The binder covers a largely hydrophobic surface of a bacterial Nif11 domain-containing protein, where leucines, phenylalanines and alanines from helices and loops lie among a few polar and charged residues.

Target sequence: MTKQIEQFHQLVLQDSSLKEKLKQSGDRESFLNLAVELGKQNGYSFTYSEVKAYISQNLLAIAQQFL

Starting binder, an 84-residue minibinder: PSKDELFSRIDYYVNKFKRIDRSKVNEYPHPKKLKFLLMIADILIDLYDVAMKPENRANYSKATLEQLLSILQEFDREIKAAMN

Binder helix 2 reaches from target K23, R28 and F31 across to target L59, A63 and F66, while helix 4 lies along target L60, A63, Q64 and L67. Every structure and binding outcome here comes from computation, with nothing measured. Each variant makes one or more swaps in the baseline, the best binder so far, and is compared with it.

Problem: Binder F36, in helix 2, rests against target K23, F31 and F66. Is F36->S likely to strengthen binding?

Solution: No, it probably weakens it greatly, and no reliable complex is predicted. Small, polar serine presumably cannot replace a ring nestled against two target phenylalanines.

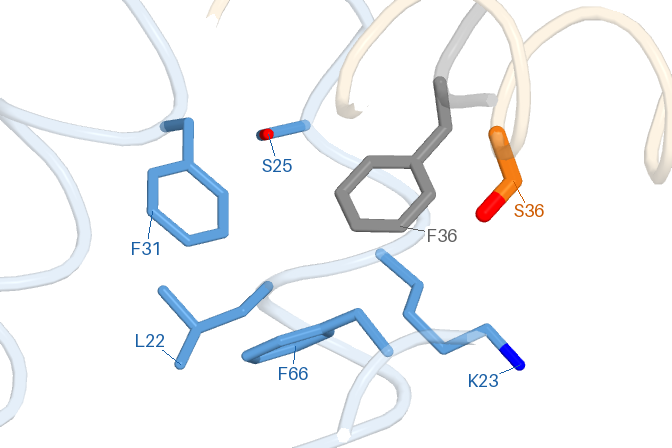
F36->S is shown near target K23, F31 and F66, with the old side chain gray, the new one orange and target residues blue. Each close-up shows one of several predicted models, with close polar atoms joined by dashes; some don't hold up in repeat predictions, and the text doesn't count them.

Problem: Binder L47 in helix 2 touches target L59, and binder Q67 in helix 4 touches target L60. How would L47->T + Q67->V change engagement with the target?

Solution: Predicted engagement falls sharply, leaving the binder's placement uncertain. Both new residues are shorter and beta-branched, which may cost reach and helix stability, but their effects cannot be separated.

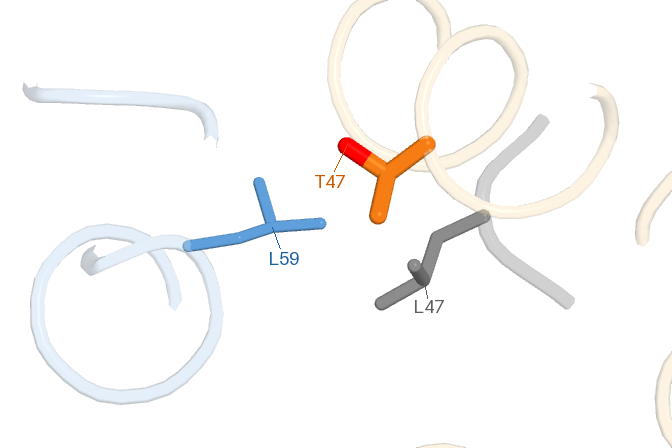
L47->T is shown beside target L59.

Problem: Binder M39, in helix 2, lies against target D27, R28 and F31, while binder Q67 meets target L60. Does M39->Y + Q67->T weaken binding?

Solution: Yes, the predicted loss is large, with no dependable bound structure. A rigid ring may not fit where methionine bends into place, though threonine could also contribute.

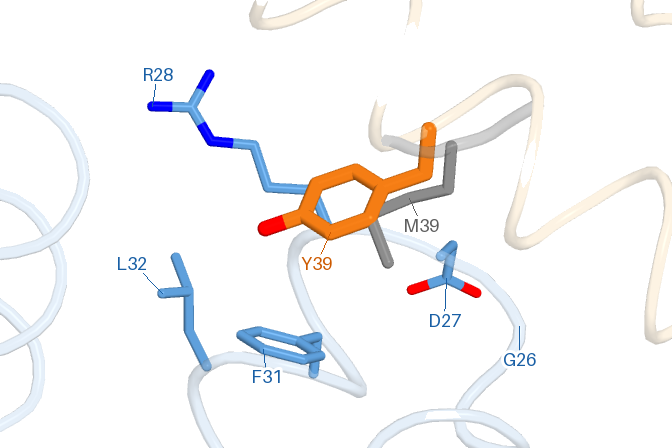
M39->Y is shown with target D27, R28 and F31.

Problem: Binder M39 contacts target D27, R28 and F31, whereas binder K80 in helix 4 has no steady partner. Is M39->V + K80->E likely to strengthen binding?

Solution: No, it probably weakens it severely, and no convincing complex forms in the model. Valine may be too short to replace methionine, although the charge reversal cannot be excluded as a cause.

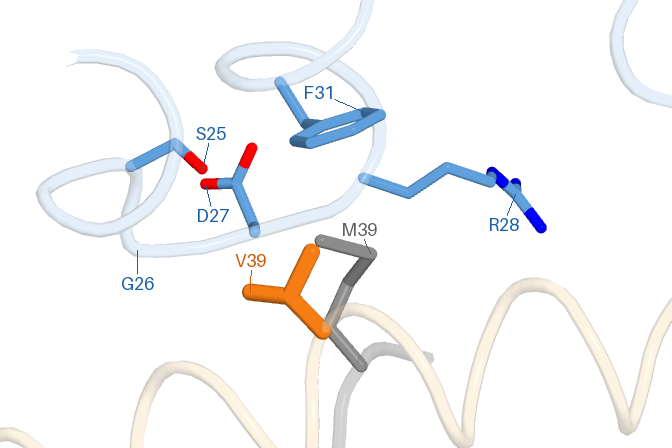
M39->V is shown with target D27, R28 and F31.

Problem: Binder K32 in helix 2 grazes target Q24, and binder L68 in helix 4 sits against target L60. How would K32->L + L68->Y change engagement?

Solution: It is expected to weaken engagement greatly, and the binding arrangement is unresolved. Tyrosine may be too bulky for the leucine pairing, but neither swap is tested alone.

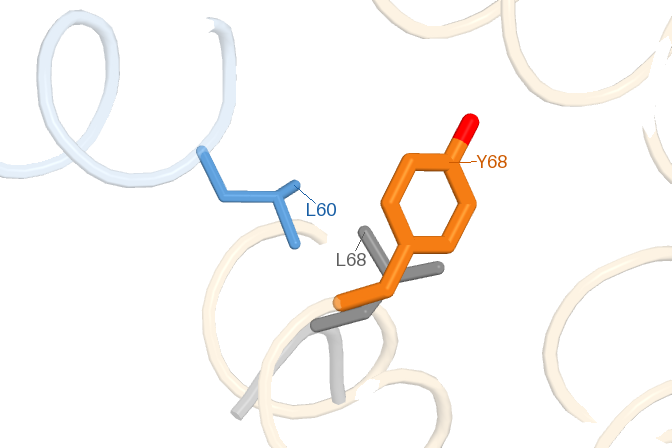
L68->Y is shown beside target L60.

Problem: In helix 2, binder I40 covers target A63 and binder D42 has a backbone hydrogen bond with target R28. Does I40->K + D42->T weaken binding?

Solution: Yes, predicted binding is far weaker, with no trustworthy placement. Putting a charge against a nonpolar patch, disturbing the hydrogen bond, or both could be responsible.

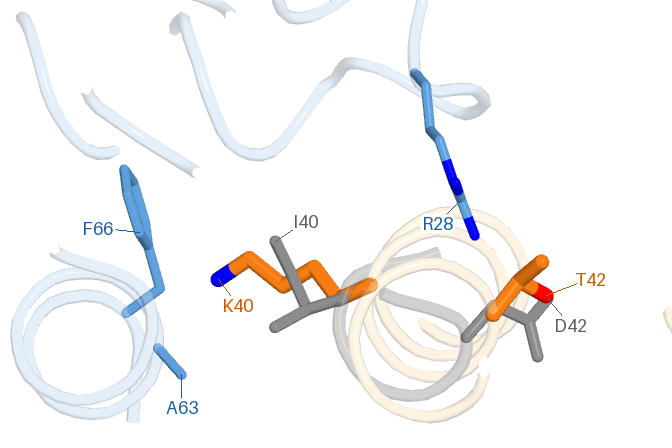
I40->K + D42->T is laid onto the baseline's pose beside target R28, A63 and F66.

Problem: Binder L47 leans on target L59. Is L47->Y likely to strengthen binding?

Solution: Yes, likely, and this variant becomes the baseline. Tyrosine keeps the contact with target L59, and its broad ring may cover that leucine more fully. This would also fit the earlier loss with small threonine here.

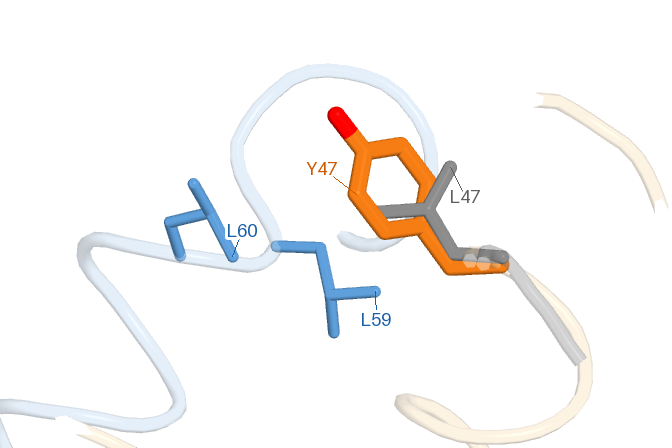
L47->Y is shown with target L59 and L60.

Problem: Binder E74, in helix 4, lies against target L67. How would E74->Y change engagement?

Solution: Modelled engagement drops steeply, and the binder finds no well-defined position. The ring may be too bulky or rigid for this edge of the interface.

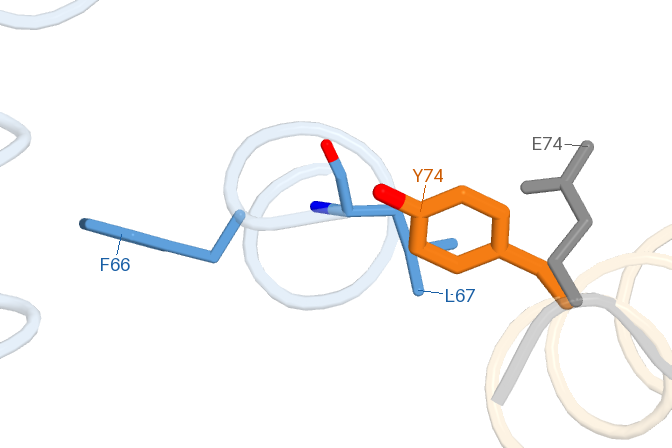
E74->Y is laid onto the baseline's pose beside target F66 and L67.

Problem: Binder M39 sits among target D27, R28 and F31. Does M39->Y alone weaken binding?

Solution: Yes, predicted binding is far weaker, again without a reliable complex. Tyrosine needs no accompanying swap to do harm, which supports the idea that this spot suits a slender, flexible chain.

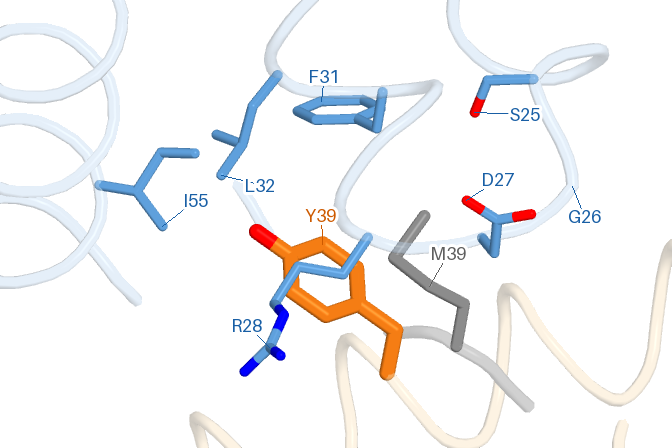
M39->Y is shown with target D27, R28, F31 and I55.

Problem: Binder E74 touches target L67. Is E74->M likely to strengthen binding?

Solution: No, it probably weakens it, though less than tyrosine does. Methionine still meets target L67, so it may mimic glutamate's long, flexible shape while missing some benefit of the charge.

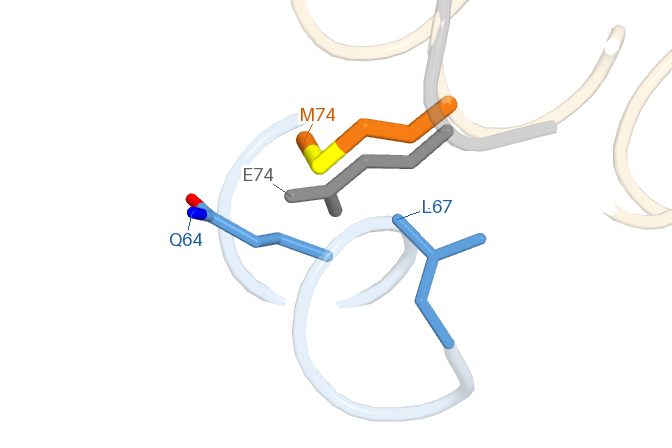
E74->M is shown with target Q64 and L67.

Problem: Binder L68 presses against target L60. How would L68->S change engagement?

Solution: It is predicted to weaken engagement greatly. Serine only brushes target L60, and binder L44 loses contact with target A63. The leucine probably provides hydrophobic packing that also helps seat the surrounding interface.

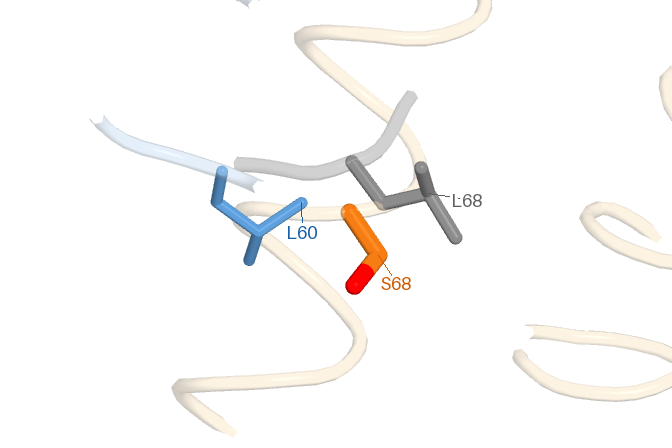
L68->S is shown beside target L60.

Problem: Binder F36 contacts target K23, F31 and F66, while binder E78 in helix 4 just reaches target L67. Does F36->L + E78->K weaken binding?

Solution: Yes, the computed loss is large. Binder L36 keeps only target K23, binder K78 settles against target L67, and contacts rearrange along helix 2. Losing the aromatic packing is the likelier cause, given the result with F36->S.

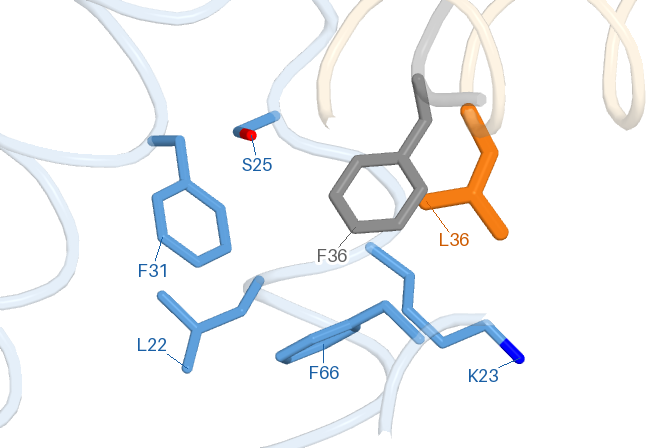
F36->L is shown with target K23, F31 and F66.

Problem: Binder D46, in helix 2, forms a salt bridge with target R28, and binder E78 skims target L67. Is D46->E + E78->K likely to strengthen binding?

Solution: Yes, likely, and both swaps join L47->Y in the baseline. Binder E46 keeps the salt bridge, and binder K78 rests against target L67. The longer acid may reach arginine more comfortably, and lysine may suit the target's C-terminal end, but neither can be credited alone.

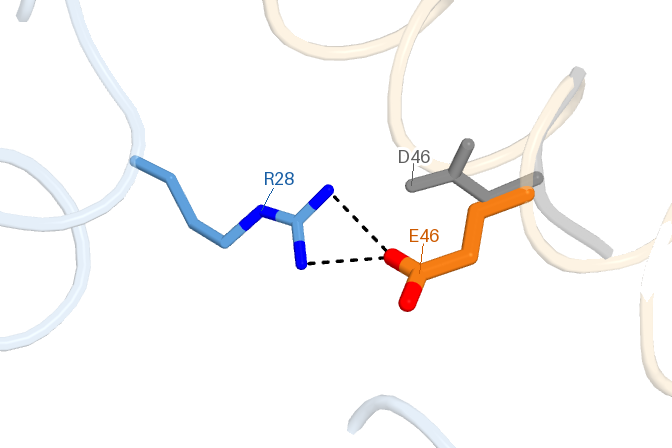
D46->E is shown beside target R28.

Problem: Binder E74 borders target L67. How would E74->T change engagement?

Solution: Predicted engagement is much weaker. Threonine still touches target L67, so contacts alone do not explain the loss. A short, beta-branched residue may suit this helical position poorly.

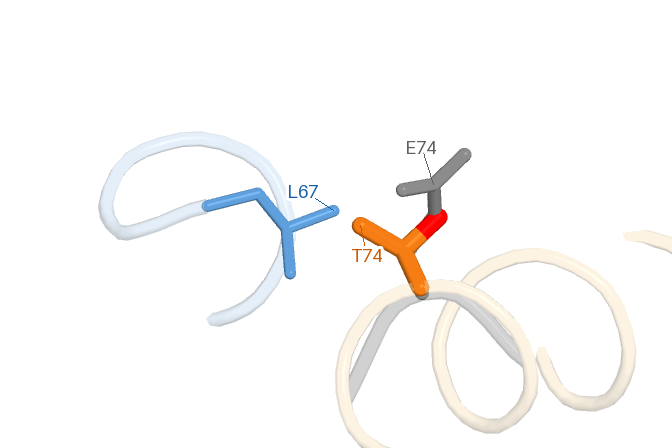
E74->T is shown beside target L67.

Problem: Binder L68 pairs with target L60. Does L68->W weaken binding?

Solution: Yes, it is expected to weaken it greatly, even though tryptophan retains the contact. Since small serine also fares badly, the position probably needs a nonpolar group of about leucine's size.

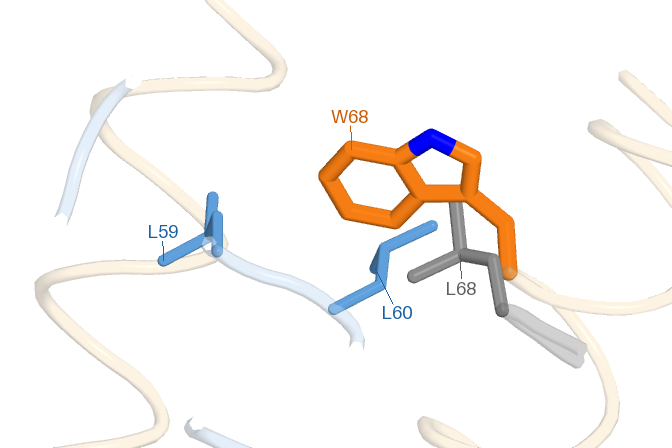
L68->W is shown with target L59 and L60.

Problem: Binder L68 meets target L60, and binder I71, a turn along helix 4, meets target L60 and Q64. Is L68->R + I71->F likely to strengthen binding?

Solution: No, it probably weakens it severely. Binder R68 still touches target L60, and binder F71 adds target A63 and L67 to its partners. However, binder Q67, E74 and F75 lose target L60, L67 and A63, respectively. Either larger side chain may be pushing its neighbors off the surface.

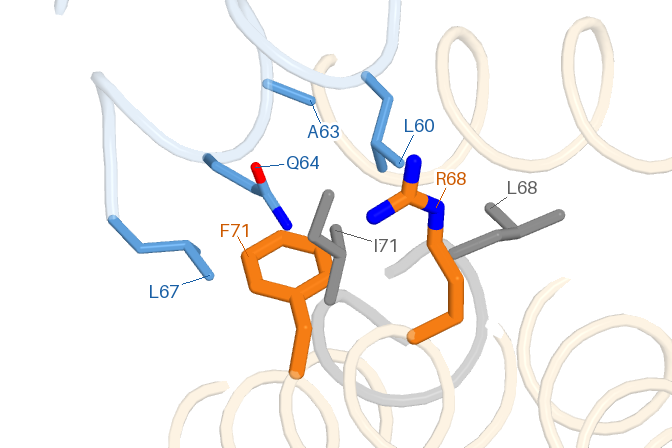
L68->R + I71->F is shown with target L60, A63, Q64 and L67.

Problem: Binder L68 and K78 lie against target L60 and L67, respectively. How would L68->P + K78->I change engagement?

Solution: Modelled engagement falls sharply, and the binder shifts. Its P68 has no steady partner, its I78 only grazes target L60, and its F36 leaves target K23 and F31. New contacts along helix 2 do not appear to compensate. Proline probably distorts helix 4, though losing lysine may matter too.

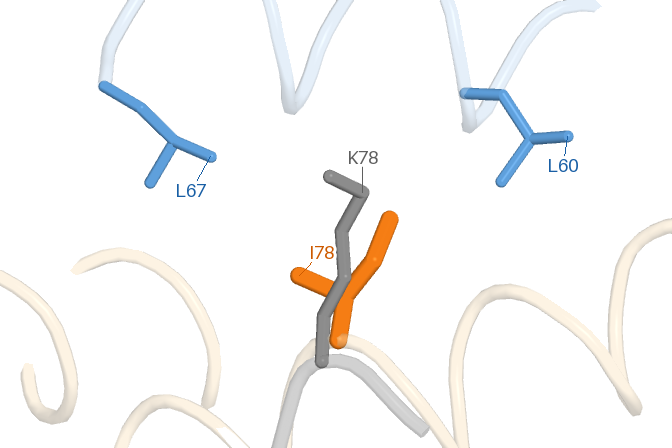
K78->I is shown near target L60 and L67, with the baseline laid onto the variant's pose.

Problem: Binder Y48 in helix 2 makes no lasting target contact, while binder F75 in helix 4 covers target A63 and L67. Does Y48->A + F75->L weaken binding?

Solution: No, it is predicted to strengthen it, and both swaps enter the baseline. Binder A48 has no steady partner either, and binder L75 keeps only target L67. Binder I40 moves from target A63 to target F66 and L67, while binder L44 leaves target L59 and A63. Smaller side chains may let the helices settle differently, but the contacts do not clearly explain the gain or assign it to one swap.

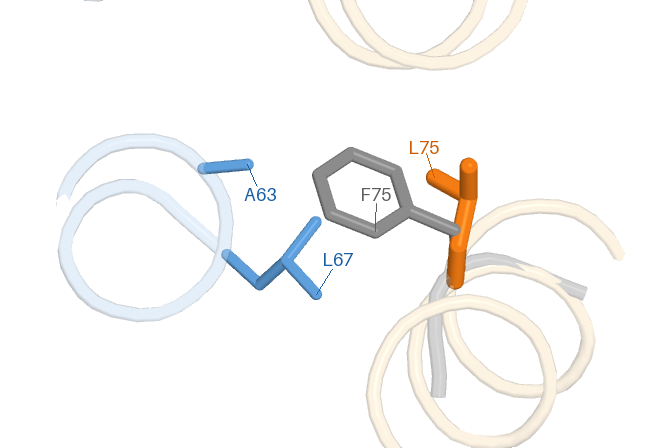
F75->L is shown with target A63 and L67.

The best design carries D46->E + L47->Y + Y48->A + F75->L + E78->K. It is predicted to bind far better than the start, with a confidently modelled interface.

Final sequence: PSKDELFSRIDYYVNKFKRIDRSKVNEYPHPKKLKFLLMIADILIEYADVAMKPENRANYSKATLEQLLSILQELDRKIKAAMN

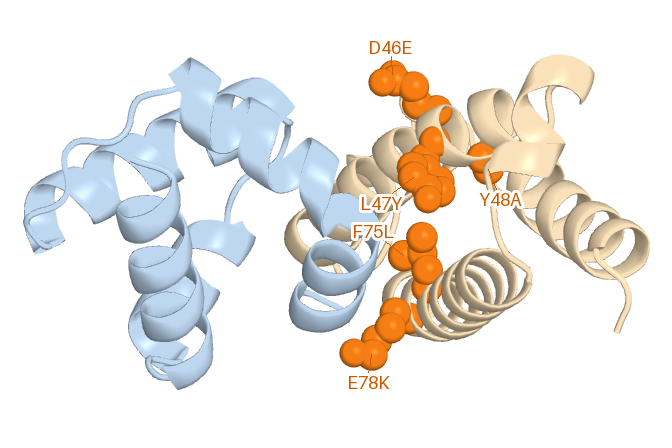
The whole final complex is shown with the target pale blue, the binder pale orange and side chains that differ from the start as orange spheres.

The predictions favor closely fitted hydrophobic side chains flanked by charged ones. On binder helix 2, that means aromatic F36 against target F31 and F66, flexible M39 beside target R28 and F31, nonpolar I40 and I43, and a Y47 ring over target L59 and L60. Binder D42 and E46 hold target R28 through a backbone hydrogen bond and a salt bridge.

On binder helix 4, they favor medium-sized aliphatic residues, with L68 and I71 joining Q67 on target L60. Target L67 is surrounded by binder E74, L75 and K78, and in the final model the lysine hydrogen-bonds to its backbone. Support for binder E46 with K78, and A48 with L75, comes only from paired swaps.

The predictions argue against shrinking binder F36, putting a ring at binder position 39, making binder L68 much smaller or larger, and trading binder E74 for an uncharged residue. Paired swaps also suggest avoiding charges on the hydrophobic face and proline within a contact helix.